# Redesigning a nanobody against the ascorbate-specific PTS system EIIA component

Target, the ascorbate-specific PTS system EIIA component from Eubacteriales: MYLAKESIEFGYEAADWRDAVRQAGKLLLNAGAITESYIDAMINMVEAEGAYMLVAPGVAMPHARPQDGALKNGISYLTLKTPVFFPQKDDNPITLLIGVAAIDNRIHLKVMRIAAAVLKDDVELEKLKNISDTEYIFHLLNG

Starting nanobody: QVQLVESGGGLVQPGRSLRLSCAASGYTFRIFYTAWYRQAPGKQRELVASIISIGITDYADSVKGRFTISRDNGKNTVYLQMNSLKPEDTAVYYCNVLPKDYWGQGTQVTVSS

Backbone model:
Amino acid sequence: MYLAKESIEFGYEAADWRDAVRQAGKLLLNAGAITESYIDAMINMVEAEGAYMLVAPGVAMPHARPQDGALKNGISYLTLKTPVFFPQKDDNPITLLIGVAAIDNRIHLKVMRIAAAVLKDDVELEKLKNISDTEYIFHLLNG
Amino acid sequence: QVQLVESGGGLVQPGRSLRLSCAASGYTFRIFYTAWYRQAPGKQRELVASIISIGITDYADSVKGRFTISRDNGKNTVYLQMNSLKPEDTAVYYCNVLPKDYWGQGTQVTVSS
């Protein structure tokens, strides 16, 4: 089980992509899964390497390396009230962020697979962008 | 439509090497997560190696140190370098791309004297 209920937030009003990524990271930070340096690493990687965390239409999966400041394994789930755009990605308005942290590479890739699997179906994905049901999300990602 | 094509399989002697490729076409996003799986006759499909776009990799214990997963810069091609091959590496090898869970048709690797 990698997603805590306190790491789920719906309808956040993000000022920009940095704020959205920081908020997805804060849900992990507040659960004790990461340090502030992990959040900084995610922001810095987007600024240096572009929008590496975009995984599907409307969806980002913020993540950094375990050594960037992961303290335990965790997922965060954040939906936005209004979309944000990542640098040079004007054609992909983001409304869902699924943050990922893990203490080593094996668990990191496992957690990435778990989180990514719920994005497989376009119909379910569209439902996820509009749902505000904490119990549904908790069981979906922990199932 | 997205297509994944594995290539590079074949028949080789123990101790030799093969390099598998997984080329994606029709994919509009940079490949986020790629894994190689293998399935021997009568066995369950097993995860062999995986990689994400920022270069984090992992391997099954049975291949660690012998196999290397890698990706090309900015291209939708992922490789599996398989060194020091053993008969127990004989299987059909499949690539898999997430989140959409696309699978290739597989490429046969046979390691035999």

The target's site combines helices and loops. Its nonpolar surface includes Val55, Ala56, Leu109, Met112, Ala116 and Leu119, alongside the rings of Tyr52 and His63 and the charges of Arg65, Arg106, Arg113, Lys120 and Asp122. The binder engages it with all three CDR loops. Numbering runs sequentially along each chain and follows no antibody scheme.

All structures and outcomes here are computed rather than measured, and real binding may differ. Each mutant is made from, and compared with, the best design so far, called the template.

1. F29K+I54F+I56G changes CDR1 and CDR2. Binder Phe29 rests on target Ala56 and Pro57, Ile54 sits among target Met45, Tyr52, His63, Ala64 and Arg65, and Ile56 meets target Arg65, Asn105, His108 and Leu109. Predicted binding is far weaker than the template's. Lys29 and Gly56 hardly reach the target, while Phe54 keeps its neighbours but loses a backbone hydrogen bond to Arg65. Lost packing is a likely cause, though no single swap can be blamed.

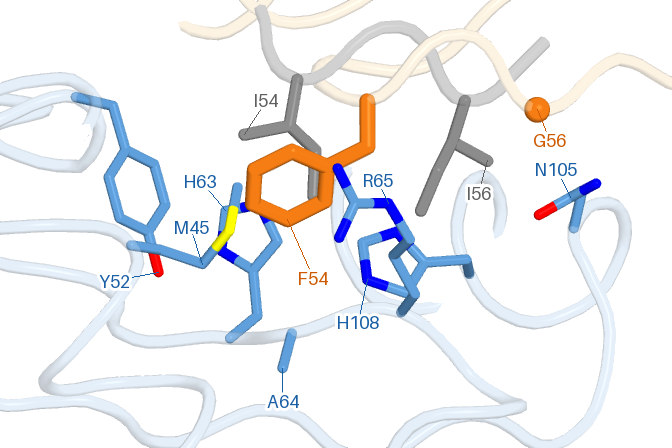
I54F and I56G near target Tyr52, His63, Arg65 and Asn105, with old side chains gray, new ones orange and target residues blue. These views use one predicted model apiece and draw its polar contacts as dashes; the text goes by what most predictions agree on, which may be fewer bonds.

2. P99F replaces a CDR3 proline that nestles against target Val55, Ala116 and Leu119. The mutant is expected to bind far worse. Phe99 keeps the latter two contacts but loses Val55, and binder Asp101 gives up its salt bridge to target Lys120. Proline's compact, rigid ring may hold the loop in a shape that serves its neighbours too.

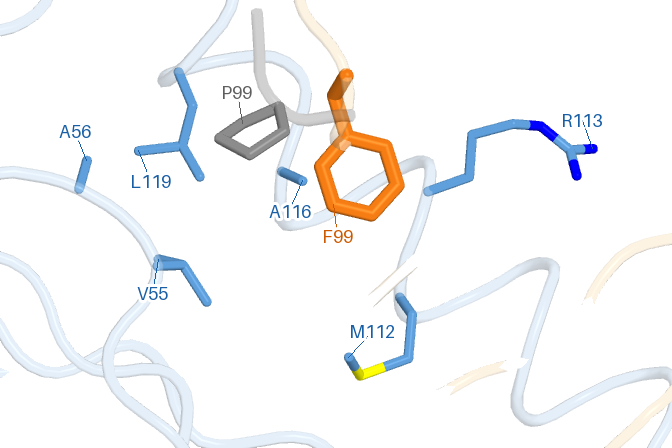
P99F beside target Val55, Ala116 and Leu119.

3. F29L+I56G alters the binder ring lying on target Ala56 and Pro57 and the isoleucine reaching target Arg65, Asn105, His108 and Leu109. The modelled grip loosens greatly. Leu29 finds no lasting partner, Gly56 only grazes Asn105, and binder Tyr59 loses its backbone hydrogen bond to target Arg106. Glycine plausibly leaves a gap and a floppier CDR2, but its effect cannot be separated from that of F29L.

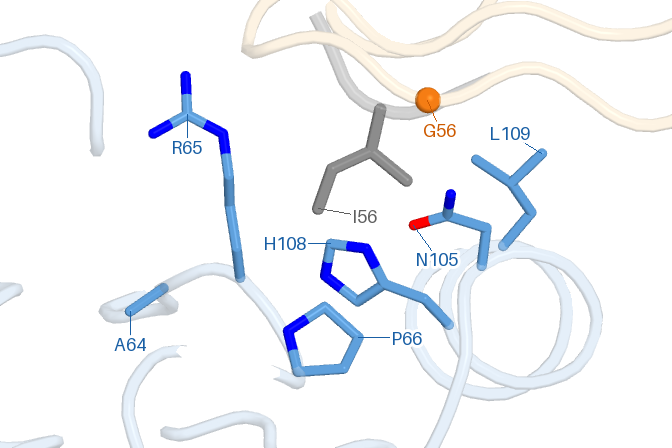
I56G near target Arg65, Asn105, His108 and Leu109.

4. K100W exchanges the CDR3 lysine that forms a salt bridge with target Asp122. The computed verdict is detrimental. Trp100 lies against target Ala56 and Pro57 instead, and binder Arg30 gains a hydrogen bond to the backbone of target Glu49. These additions apparently do not repay the lost charge pair.

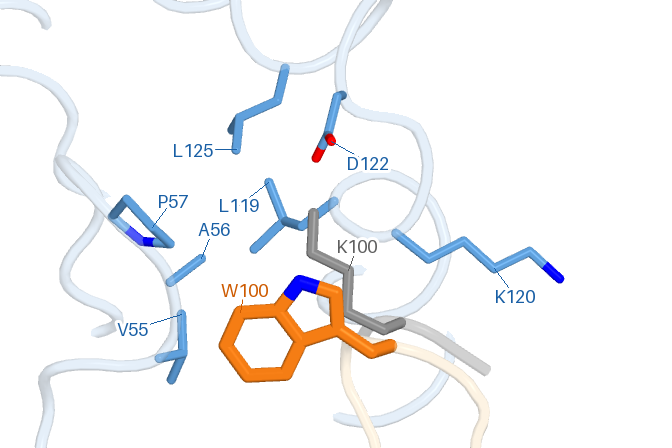
K100W with target Ala56, Pro57 and Asp122.

5. I54V+L98G+K100Y changes binder Ile54, beside target Tyr52, His63 and Arg65; Leu98, against target Arg113 and Ala116; and Lys100, paired with target Asp122. This mutant is a weaker predicted binder. Val54 retains only Tyr52 and His63, Gly98 makes no stable contact, and Tyr100 trades the salt bridge for target Leu119. Any of these losses could contribute.

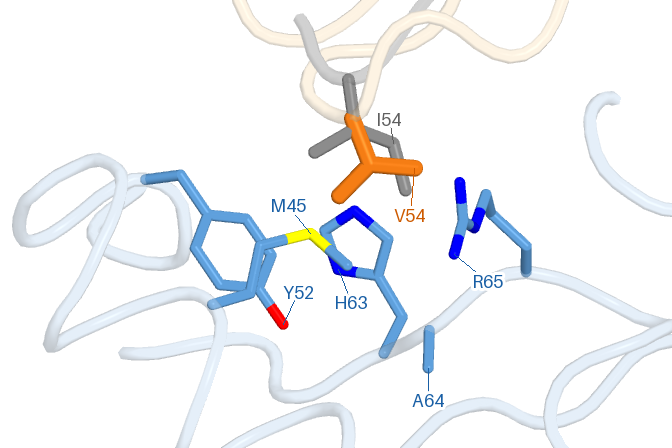
I54V among target Met45, Tyr52, His63 and Arg65.

6. L98Q changes only the CDR3 leucine that leans on target Arg113 and Ala116. Binding is computed to be weaker than the template's. Gln98 merely brushes Ala116, and the remaining contacts hold. This stretch of helix seems to prefer a nonpolar partner, which can cover both alanine and the hydrocarbon stem of arginine.

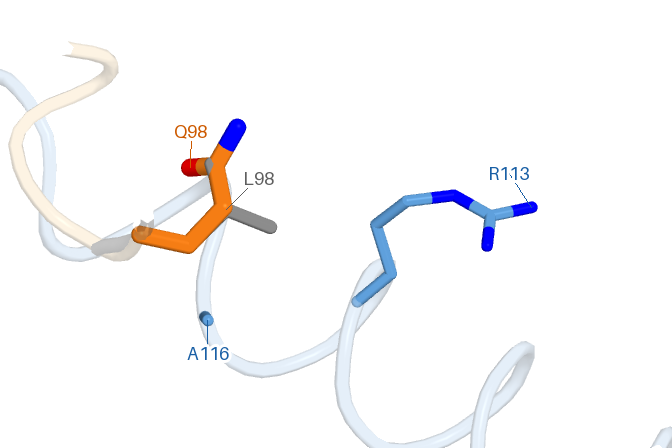
L98Q next to target Arg113 and Ala116.

7. I54P replaces the CDR2 isoleucine that sits by target Tyr52 and His63 and bonds through its backbone to target Arg65. The mutant is predicted to bind worse. Pro54 only skims target Met45, Glu49 and Arg65, the hydrogen bond disappears, and binder Ile56 slips off target Leu109. Proline's restricted backbone probably reshapes the loop, at a cost that new contacts elsewhere do not cover.

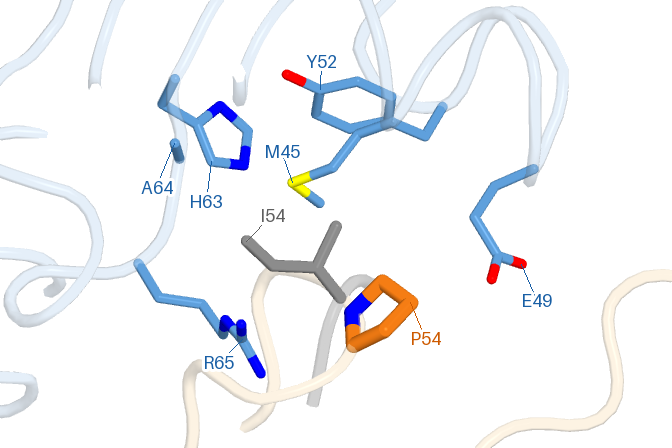
I54P with target Met45, Glu49, Tyr52, His63 and Arg65.

8. Y59F+L98I alters binder Tyr59, whose backbone bonds to target Arg106, and Leu98, which covers target Arg113 and Ala116. The predicted grip is much looser. Phe59 keeps the backbone bond, while Ile98 holds only Ala116. Arg113 now pairs with binder Asn96 and Asp101, and binder Phe29 and Phe32 lose some packing. Isoleucine branches closer to the backbone than leucine and may fit poorly, but the contacts do not fully explain so large a drop.

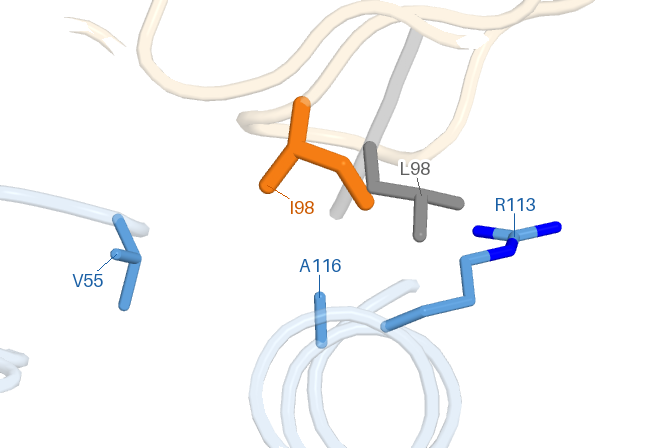
L98I near target Val55, Arg113 and Ala116.

9. S53N+I54S changes neighbours in CDR2: Ser53, which scarcely reaches target Tyr52, and Ile54, which spans target Met45, Tyr52 and His63 through Arg65. The modelled effect is beneficial, and this mutant becomes the template. Asn53 lies against Tyr52 and hydrogen-bonds to its backbone, while Ser54 touches Tyr52 and bonds to His63. Binder Phe32 and Ile52 also gain packing. Well-placed polar groups seem to outweigh the lost bulk, though the swaps share the credit. A hydrogen bond from binder Tyr33 to target Arg113 vanishes, as in several weaker mutants, so it looks dispensable.

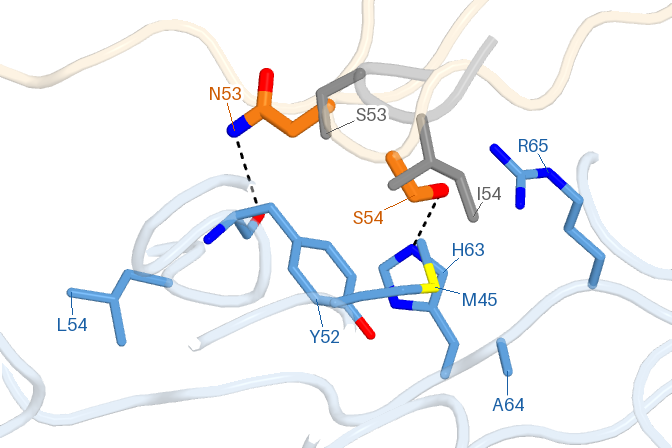
S53N and I54S beside target Tyr52, His63 and Arg65.

10. F29G+I52V+Y59T shrinks binder Phe29, now lying along target Leu54 through Pro57; Ile52, on target His63, Leu109 and Met112; and Tyr59, bonded to target Arg106. The result is a stronger predicted binder, and all three swaps carry forward. Gly29 has no steady partner, Val52 keeps Leu109 and Met112, and Thr59 preserves the bond, which needs only its backbone. Neither aromatic ring appears essential here, but the contacts do not explain the gain.

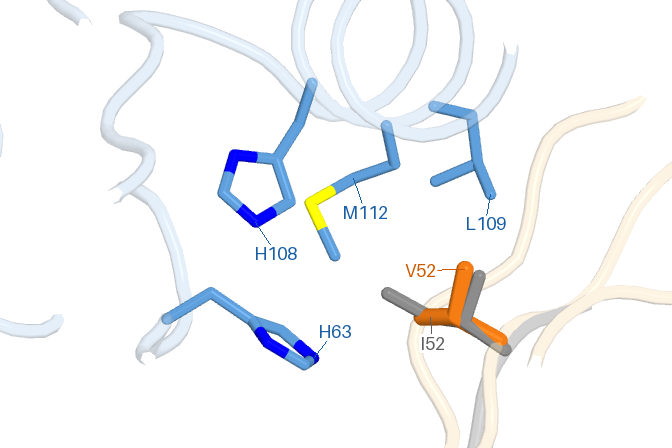
I52V with target His63, Leu109 and Met112.

11. S50R+T57Y+D58S alters CDR2, where Ser50 touches target Leu109, the Thr57 backbone bonds to target Asn105, and Asp58 forms a salt bridge with target Arg106. Expected binding is far weaker than the template's. The binder cannot be placed reliably, so its new contacts are unknown. Removing an acid and adding an arginine near the positive Arg106 could well be unfavorable.

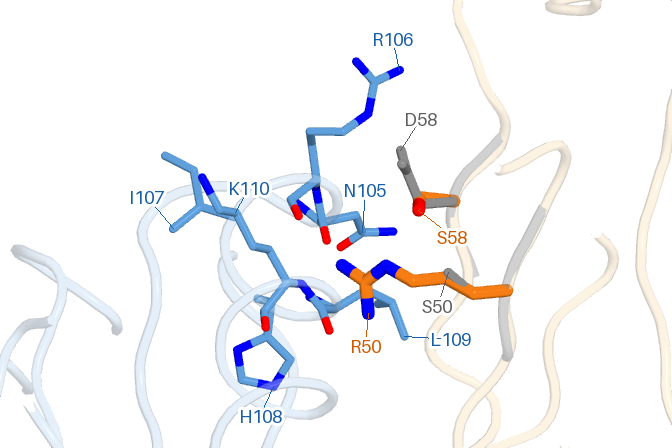
D58S and S50R, laid onto the earlier design's pose, near target Asn105, Arg106 and Leu109.

12. S54V+D101W replaces binder Ser54, hydrogen-bonded to target His63, and Asp101, paired with target Lys120. In the prediction, this mutant binds far worse, and no trustworthy arrangement of the complex emerges. Valine lacks serine's hydroxyl and tryptophan lacks aspartate's charge, so losing either polar link might be responsible.

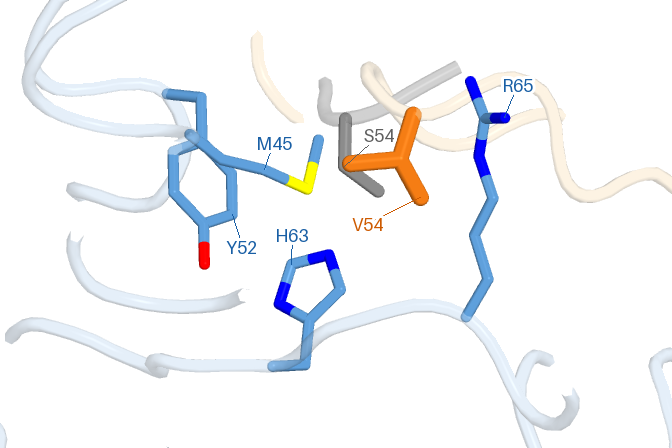
S54V near target Tyr52 and His63.

13. S50P+D58W+P99V changes binder Ser50, on target Leu109; Asp58, on target Arg106 and Leu109; and Pro99, on target Val55 and Leu119. The computed grip loosens sharply. The binder's position is too uncertain to read contacts from. The missing acid may matter, as may adding a proline to one loop and removing one from another.

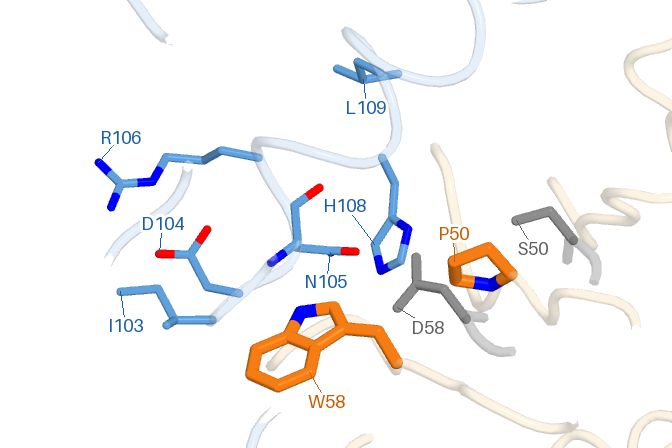
D58W and S50P with target Asn105, Arg106 and Leu109.

14. Y33E puts an acid in place of the CDR1 ring that lies across target Leu109 and Arg113. The predicted verdict is strongly detrimental. Glu33 still touches Leu109 and gains a salt bridge to Arg113. However, binder Phe32 loses target Met53, binder Pro99 loses target Val55, and binder Arg30 comes near the like charge of target Lys89. A new salt bridge is apparently a poor substitute for the ring's broad packing.

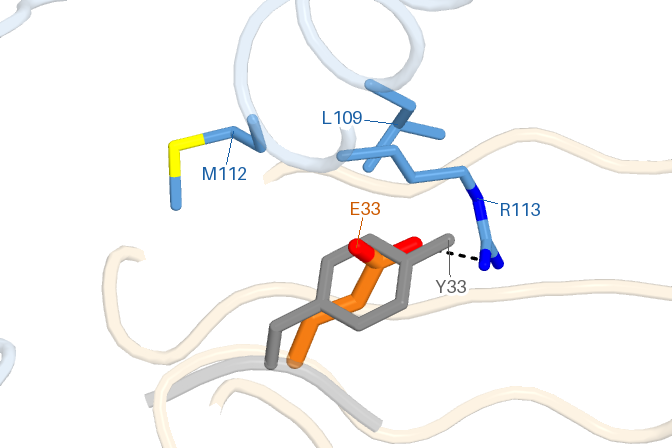
Y33E beside target Leu109, Met112 and Arg113.

15. R30I replaces a CDR1 arginine that makes only glancing contact with target Glu49. The mutant is a stronger modelled binder and becomes the template. Ile30 settles onto target Leu54, Val55 and Ala56, although binder Asn53 lets go of target Tyr52 and binder Phe32 leaves target Met53. The gain probably comes from covering a nonpolar patch with a position that previously contributed little.

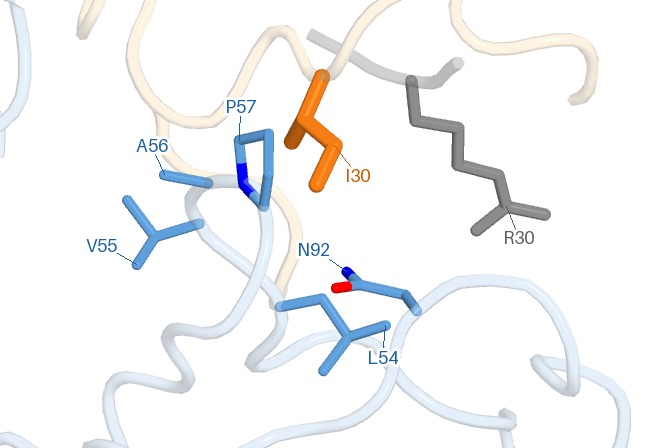
R30I, with the old binder laid onto the new pose, near target Leu54, Val55 and Ala56.

16. I56L moves the branch point of the CDR2 side chain that meets target Arg65, Asn105, His108 and Leu109. Predicted binding is about on par with the template's, and Ile56 stays. Leu56 keeps only Arg65 and His108, and binder Asp58 no longer rests on Asn105. The position seems to tolerate a different shape when its nonpolar bulk remains.

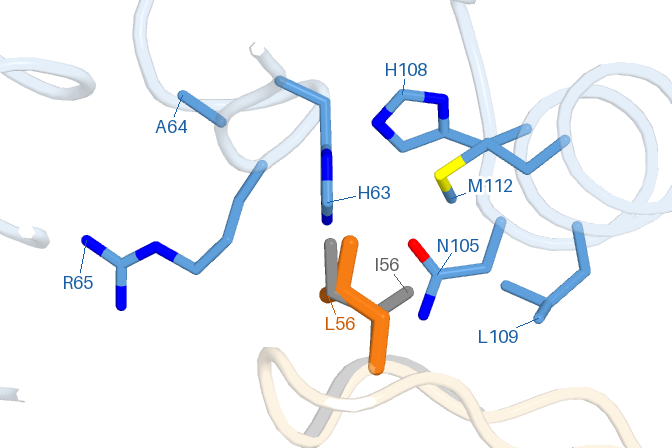
I56L among target Arg65, Asn105, His108 and Leu109.

The best design overall carries F29G+R30I+I52V+S53N+I54S+Y59T. It is predicted to bind far better than the starting nanobody, with a confidently modelled interface.

Final nanobody: QVQLVESGGGLVQPGRSLRLSCAASGYTGIIFYTAWYRQAPGKQRELVASIVNSGITDTADSVKGRFTISRDNGKNTVYLQMNSLKPEDTAVYYCNVLPKDYWGQGTQVTVSS

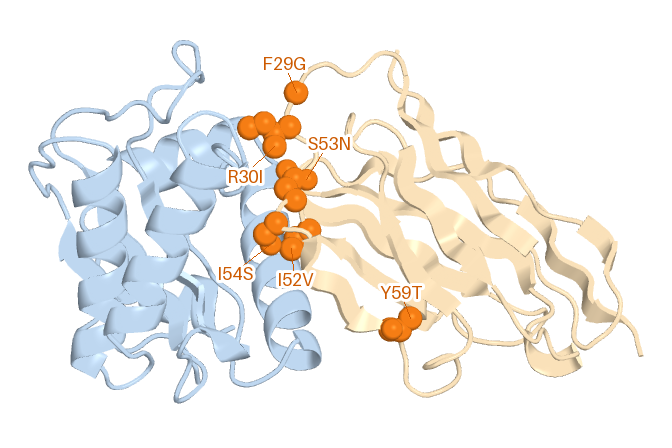
The whole final complex, with the target pale blue, the binder pale orange and side chains that differ from the start as orange spheres.

Against this target, the predictions favor close nonpolar packing supported by matched charges. Binder Ile30 covers the target loop from Leu54 to Ala56, while the rings of binder Phe32 and Tyr33 reach target Val55, His63, Leu109, Met112 and Arg113. The binder's Val52, isoleucine or leucine at 56, Leu98 and Pro99 complete the packing. A small polar serine at binder position 54 appears to suit target His63, though it arrives together with Asn53.

The favored charges are binder Asp58 and Asp61 facing target Arg106, binder Lys100 facing target Asp122, and binder Asp101 facing target Lys120. Binder positions 57 and 59 contribute through backbone hydrogen bonds.

Single swaps in the binder argue against glutamate at 33, proline at 54, glutamine at 98 and large aromatics at 99 or 100. Combined swaps warn, less certainly, against glycine at 56 and against removing the acids at 58 and 101.